Reading the mutations in a minibinder for ribosomal protein uL13

The starting design is a helical minibinder of 69 residues, and the model cannot place it on its target with any confidence. That target is uL13, a protein of the large ribosomal subunit, from the Patescibacteria group. Every structure and binding effect here is computed, and none is measured.

Target sequence: MIKRKKITIDASGQVVGRLASKVAMILMGKNRPDYRPHIDTGDKVEILNIKDIRFTGKKMETKEYRHHSMHPGGLKIKVAKDIMKINPEEILLHAVARMIPKNNTRPRRLLRISFKK

Starting design: SIKKVIYILQIAYESMNLRDYLEEIYEELKEQGEEEEVKLVEYFLKILDDGNEDNEDVVKETIRKLADQ

Predicted complex (target, then binder):
């Protein structure tokens, strides 16, 4: 029986990519001595102050996030600046999702990320 | 939160096996004790249980509309 810890990380002042890498390692269980590739030993992660997360360079104004729907004319493009105003959690979730293997456990691992006001 | 679940469900669009993703999300949400989010995923799974191929498109469209709110 795997007993998951809750690891709290303050996002304030941390660059998106660096924070996402740390979170992904925790979610995959690679930070644990009992890591095994076939067992989901990942811990829960609680993120503080997500609104204070940082981008490098000009990415806040230029980085695009694309959402493709199956409808004609359904490509939607959001700039990081706009996402930060509406739902900054999405920025970290997107970055972490890209770092976790695309398999049936990815959604479960992402759900272990929580955000505290 | 509901917004987090909706975003993660959008990632599931990438898979041809939407039901499998919904079931994994359902089990994790139950483990976490997230009652509102569990009800949302149960609703989607119930729609898929009817066996109609169009129901997958209904679920995907519903998820997309919720994400746009």
């Amino acid at each position: 029986m795997i007993k998951r810890k809750k690891i709290t990380i303050d996002a304030s002042g941390q660059v998106v990519g660096r924070l996402a890498s740390k979170v992904a390692m925790i979610l995959m269980g690679k930070n644990r001595p009992d890591y095994r590739p076939h067992i989901d030993t990942g811990d829960k992660v609680e993120i503080l102050n997500i609104k204070d997360i940082r981008f490098t360079g000009k990415k806040m104004e230029t980085k695009e996030y694309r959402h493709h729907s199956m409808h004609p004319g359904g490509l939607k493009i959001k700039v990081a600046k706009d996402i930060m105003k509406i739902n900054p959690e999405e920025i970290l979730l997107h970055a972490v999702a890209r770092m976790i293997p695309k398999n049936n456990t990815r959604p479960r691992r992402l759900l272990r990320i929580s955000f505290k006001k | 939160s509901i917004k987090k679940v909706i975003y993660i469900l959008q990632i599931a669009y990438e898979s041809m096996n939407l039901r499998d993703y919904l079931e994994e999300i359902y089990e994790e949400l139950k483990e976490q004790g997230e009652e509102e989010e569990v009800k949302l995923v149960e609703y989607f799974l119930k729609i898929l249980d009817d066996g109609n191929e169009d129901n997958e498109d209904v679920v995907k469209e519903t998820i997309r509309k919720l994400a746009d709110q």

Each round mutates the best design so far, called the reference, and is judged against it. Mutations always refer to the binder.

In round 1, the K4V, I11Q, Q32K, R64S variant shows poorer predicted binding. The mutations strip positive charge from helices 1 and 4, add it to helix 2, and make position 11 polar. Neither design settles on the target, so no contacts explain the drop.

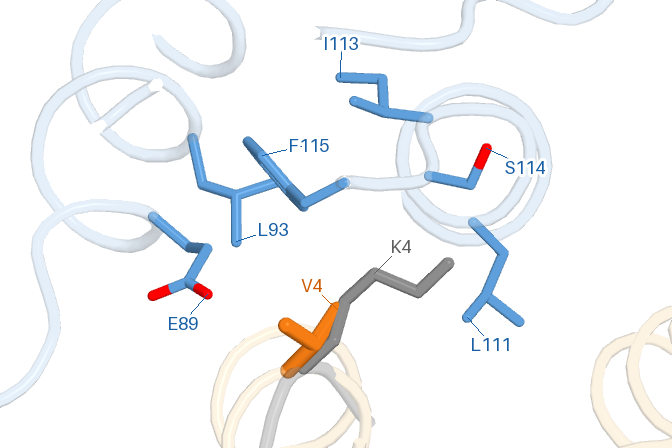
K4V near target L93, L111 and I113, with the old side chain gray, the new one orange and target residues blue, as in every close-up. In every panel, a dashed line is a polar contact in that particular model; only those that persist from model to model count as bonds in the text.

In round 2, the binder carrying I8F, E24R, I25E and D68I is predicted to underperform the reference. Helix 1 gains an aromatic ring, helix 2 has its charges rearranged, and helix 4 loses an acid. The placement remains uncertain and offers no explanation.

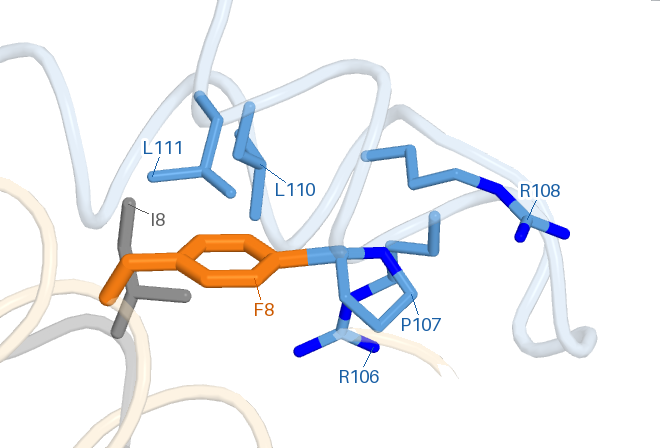
I8F near target P107, L110 and L111.

Round 3 tries S1G, Y7I, I25F and Q32E, which are predicted to bind worse than the reference. A ring leaves helix 1 and another appears in helix 2, but there is still no reliable interface to interpret.

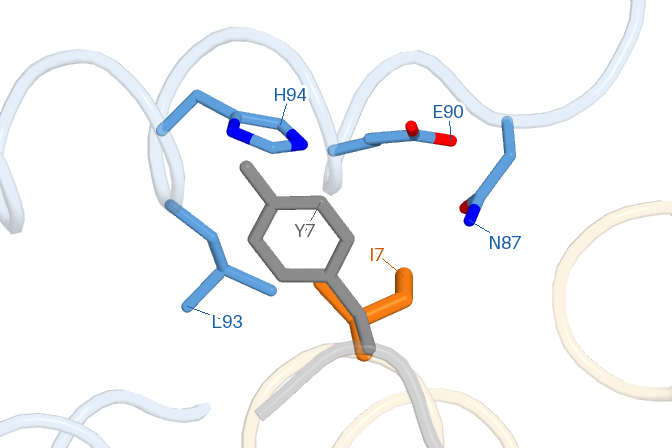
Y7I near target E90, L93 and H94.

In round 4, the S15E, E27Q variant shows better predicted binding and becomes the reference. The binder now has a defined pose. In helix 1, E15 rests against target K102 and forms a salt bridge with target R106, while Q27 in helix 2 only grazes target R108. A long acidic side chain suits this basic patch and plausibly helps fix the pose, though the two mutations are not tested apart.

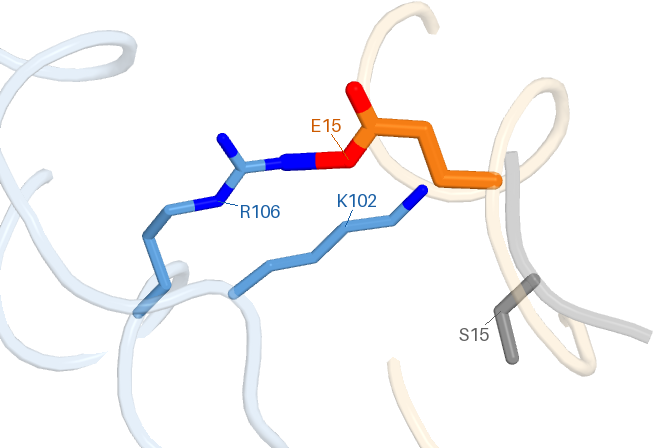
S15E with target K102 and R106.

In round 5, the binder carrying E14Q, E15I, M16A and R64H is expected to underperform the reference. The pose dissolves. Isoleucine cannot keep E15's salt bridge, and the arginine replaced in helix 4 lies along target S69, M70 and H71, hydrogen bonding to the last. Binder E14 and M16 only brush the target, making them less likely causes.

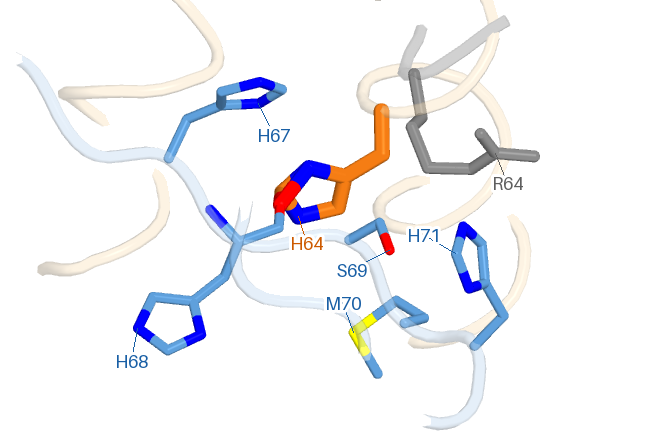
R64H beside target S69, M70 and H71.

Round 6 brings I8Y, E15D, E24W and I25M, which are predicted to bind far worse than the reference, with no dependable pose. In the reference, I8 and I25 cover the target's hydrophobic P107 and L111, and E24 pairs with target R108. Tyrosine may crowd that patch, tryptophan removes a charge, and aspartate at 15 has less reach. Any of these could contribute.

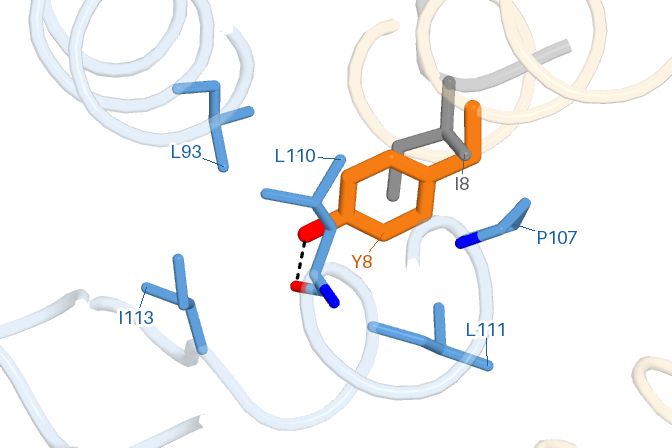
I8Y among target P107, L110 and L111.

In round 7, the I11T, E14D variant shows poorer predicted binding and an uncertain placement. Binder I11 sits against target A97, whereas E14 scarcely reaches target H68. Putting a smaller, polar threonine at a hydrophobic contact seems the likelier cost.

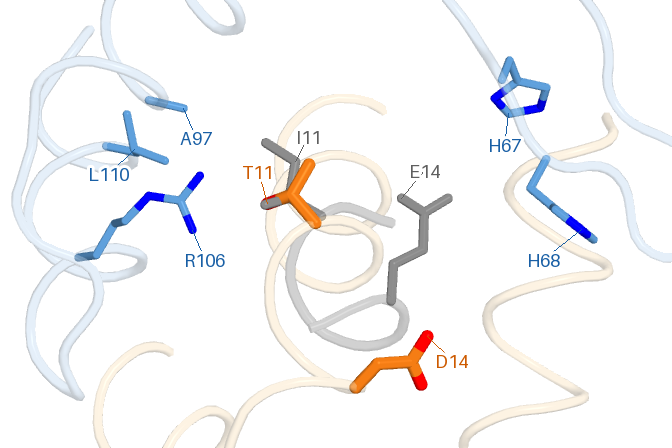
I11T and E14D near target H67, H68 and A97.

In round 8, the binder carrying K3L, I11A, E61D and D68N is predicted to underperform the reference. Again the pose is lost. Alanine may be too short to reach target A97, and asparagine lacks the charge for binder D68's salt bridge with target K76. Binder K3 and E61 have only marginal contacts to lose.

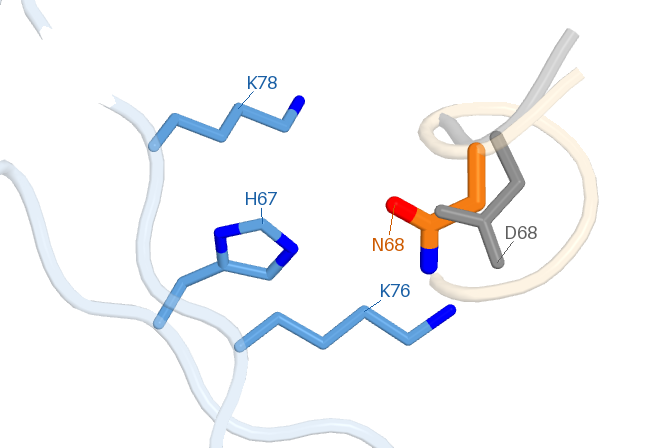
D68N near target H67, K76 and K78, with the variant laid onto the earlier design's pose.

Round 9 tries K3E, I11F, I25V and Q32M, which are expected to bind worse than the reference and give no stable placement. A rigid ring at 11 may fit poorly against target A97. In helix 2, methionine cannot replace Q32's hydrogen bond to the backbone of target L111, and valine trims the contact at 25. Their shares cannot be separated.

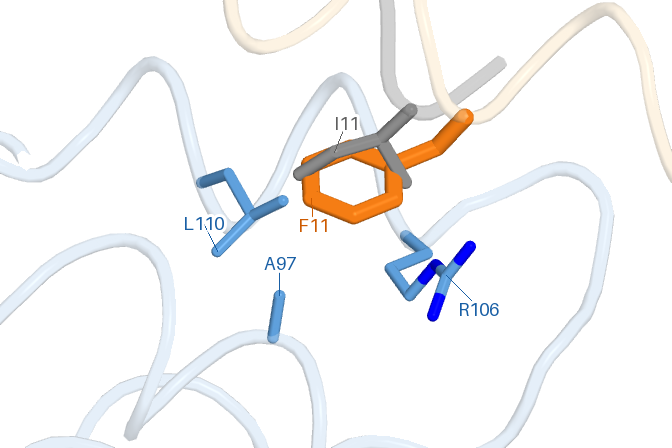
I11F near target A97, R106 and L110.

In round 10, the I8E, E28Q variant shows far poorer predicted binding and loses the pose. Binder I8 lies on target P107, L110 and L111, an unwelcoming place for a charge. Binder E28, in helix 2, lies across target L111 and forms salt bridges with R108 and R112. Glutamine keeps its shape but not its charge, so both mutations plausibly hurt.

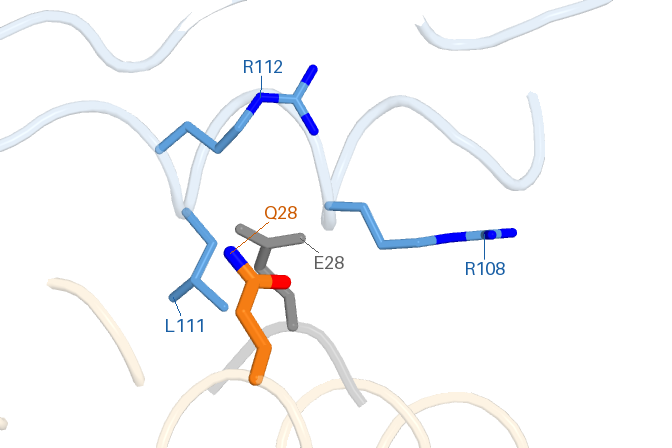
E28Q with target R108, L111 and R112.

In round 11, the binder carrying Q10N, E14Q, E61I and R64Y is predicted to roughly match the reference, which stays. Faint contacts become firmer: N10 hydrogen bonds to target H67, Q14 to the backbone of target H68, and I61 leans on target M70. Binder Y64 meets target H67 and S69 but gives up the arginine's contacts with M70 and H71. This edge of the interface appears to accept different arrangements without rewarding them.

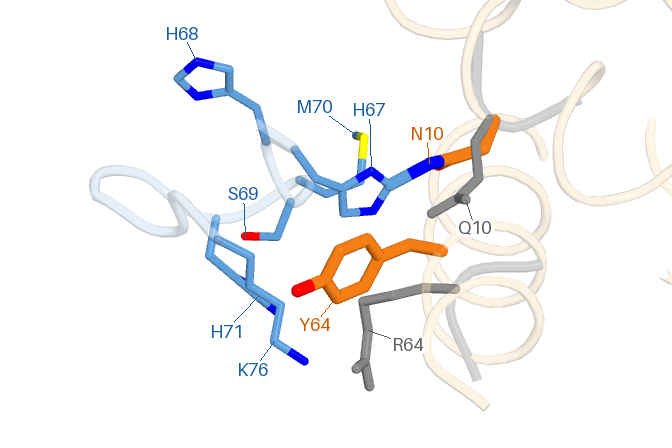
R64Y and Q10N near target H67, S69, M70 and H71.

Round 12 introduces Y7N, I11M, Y21F and K60E, which are predicted to bind worse than the reference. No clear pose remains. Binder Y7 spreads over target E90, L93 and H94, a surface that a small asparagine probably cannot cover. The other mutations alter contacts with target A97, P107 and M70, respectively, so the cause is uncertain.

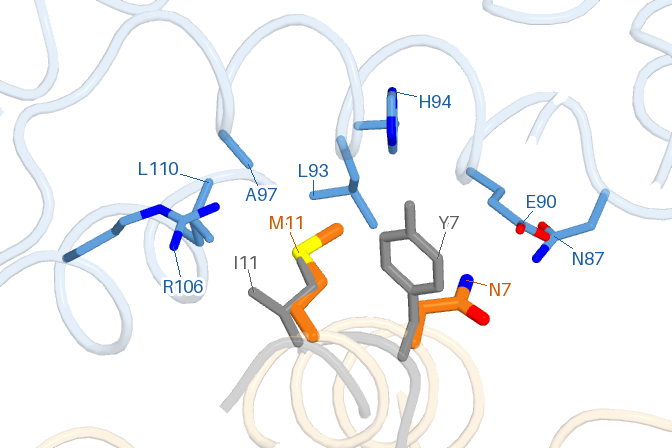
I11M and Y7N near target E90, L93, H94 and A97.

In round 13, the S1F, E15F, E31R, K60Y variant shows poorer predicted binding and no settled pose. Binder S1 has no steady contact and K60 rests on target M70, but E15 and E31 form salt bridges with target R106 and R4. Removing one acid and reversing the other probably suits this basic target badly.

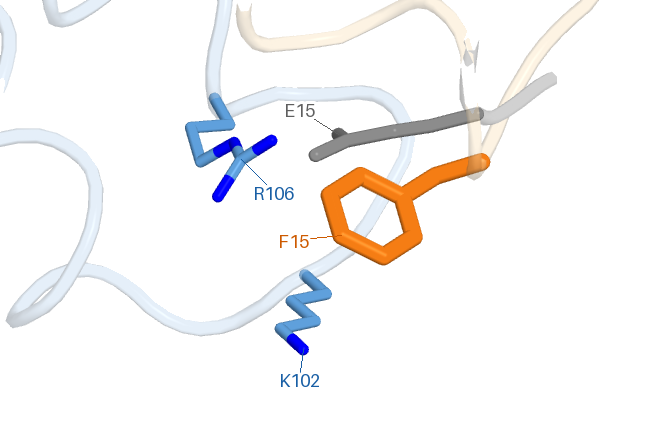
E15F near target K102 and R106.

In round 14, the binder carrying E15Y, E24D, E31Y and R64W is expected to underperform the reference, and its placement becomes unreliable. Tyrosines replace the same two acids, the acid facing target R108 is shortened, and a bulky ring arrives beside target M70. Lost charge pairing is again a reasonable explanation.

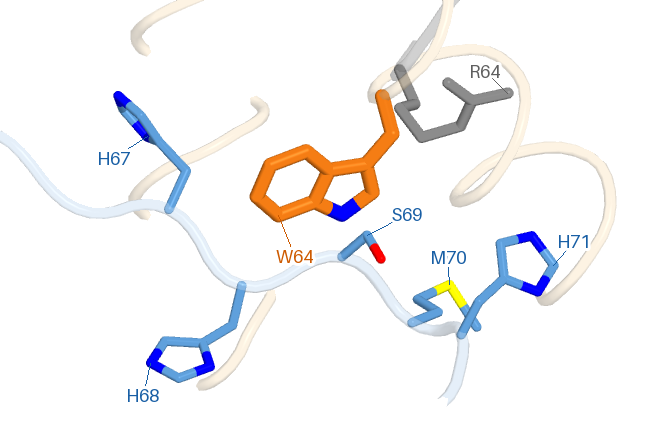
R64W beside target S69, M70 and H71.

Round 15 tries I11M, A12L, M16Y and E24S, which are predicted to bind better than the reference and are carried forward. M11 keeps target A97 and extends to L93 and H94. L12 reaches target R106 and P107, where alanine made no steady contact. In the loop after helix 1, M16 only brushed target N104, but Y16 lies against target K102 and P107 and hydrogen bonds to R106 and the N103 backbone.

This fuller coverage apparently outweighs the loss of E24's salt bridge with target R108 and of I8's contact with target P107. I11M also appears in round 12, a reminder that a group's result is no verdict on each member.

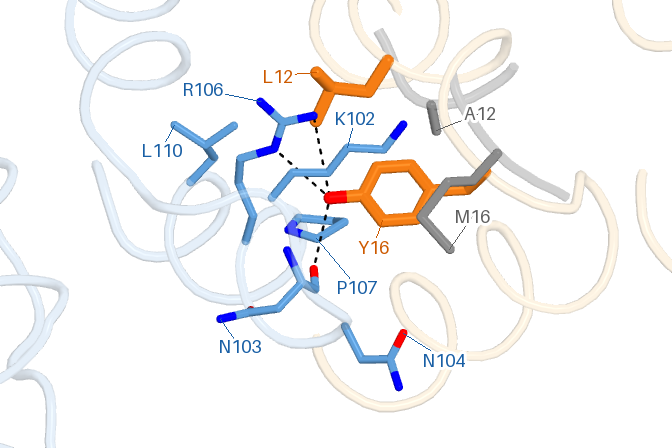
M16Y and A12L with target K102, N103, R106 and P107.

In round 16, the Y7F, Y21L, E53P, A67K variant shows far better predicted binding and becomes the reference. F7 keeps target E90 and L93, and L21 keeps target P107, each without tyrosine's hydroxyl. In helix 4, P53 stays clear of the target, while K67 gains a salt bridge with target E90 despite the nearby positive charge of target K78.

Elsewhere, binder K4 settles against target L111, while L12 and Y16 let go of target R106. The new charge pair and less polar packing may both help, but the contacts do not fully explain so large a gain.

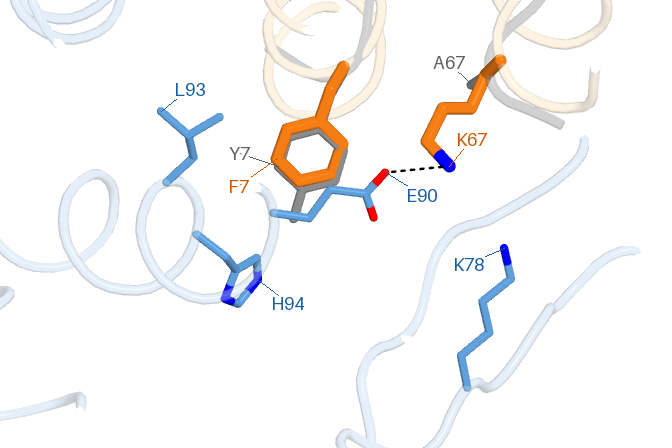
Y7F and A67K with target K78, E90 and L93.

In round 17, the binder carrying E14P, E28A, E31D and R64L is predicted to underperform the reference by a wide margin. A28 still touches target R108, but loses the salt bridges to R108 and R112 and the contact with L111. The shorter D31 drops the bridge that E31 now makes to target R108. Binder P14 and L64 pick up target H68 and H71, yet that added packing apparently cannot offset the lost charge pairs. Proline may also strain helix 1.

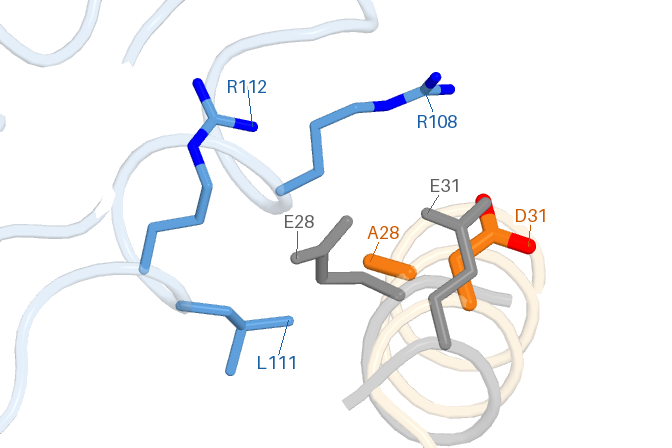
E28A and E31D near target R108, L111 and R112.

Round 18 brings F7M, Y16F, E28P and Q32N, which are predicted to bind far worse than the reference. M7 retains the ring's partners and adds target N87. F16, lacking a hydroxyl, loses the hydrogen bond to the target's N103 backbone, and the shorter N32 loses the one to the L111 backbone. P28 gives up its arginine salt bridges and may distort helix 2, and E31's bridge goes too. Each replacement of E28 has accompanied a large drop, suggesting that it matters, although it never changes alone.

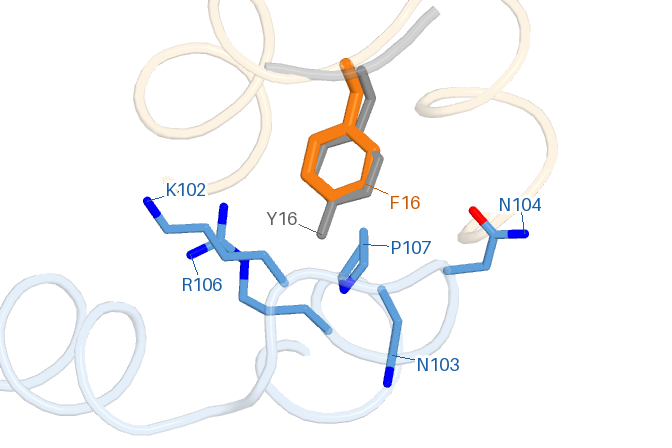
Y16F near target K102, N103 and P107.

In round 19, the K3R, I25V variant shows essentially unchanged predicted binding, and the reference stays. R3 gains a contact with target N87, while V25 keeps target L111 but no longer reaches P107. Either both changes matter little or they cancel.

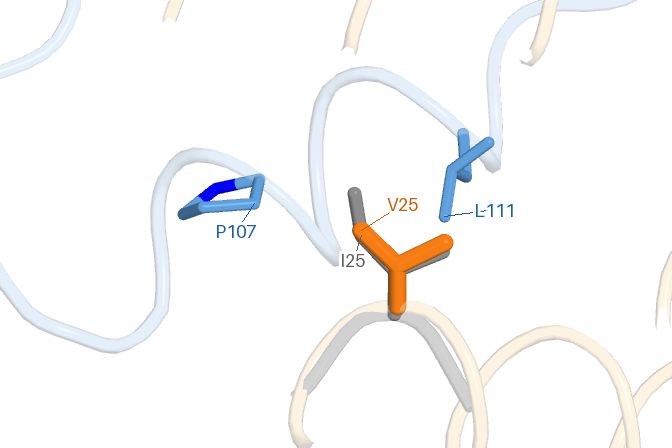
I25V with target P107 and L111.

The best design overall is the one from round 16, which combines S15E, E27Q, I11M, A12L, M16Y, E24S, Y7F, Y21L, E53P and A67K. It has a confidently modelled interface and is predicted to bind far better than the start.

Final design: SIKKVIFILQMLYEEYNLRDLLESIYQELKEQGEEEEVKLVEYFLKILDDGNPDNEDVVKETIRKLKDQ

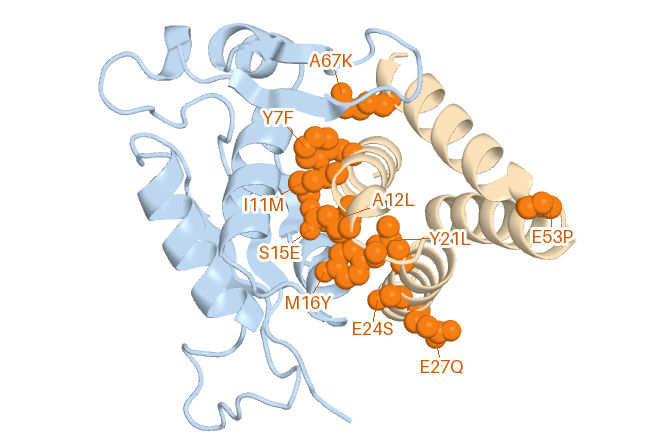
The final complex, with the target pale blue, the binder pale orange and side chains that differ from the start as orange spheres.

The predictions favor a binder that covers this target's exposed helical surface with hydrophobic side chains. Binder I8, L12, L21, I25 and L29 share target P107, L110 and L111, while F7 and M11 cover the stretch from target E90 to A97. Around that core, they favor glutamates long enough to reach the target's arginines: E15 for R106, E31 for R108, and especially E28 for R108 and R112. Binder Y16, Q32 and K4 supply hydrogen bonds to the target's backbone, and binder K67 pairs with target E90.

The changes to avoid, judged from groups of mutations, are removing or shortening those glutamates, putting a charge or a bulky ring at binder position 8, shrinking position 11, and placing prolines within the contacting stretches of helices 1 and 2. Extra contacts along target H67 to H71 bring no evident gain in predicted binding.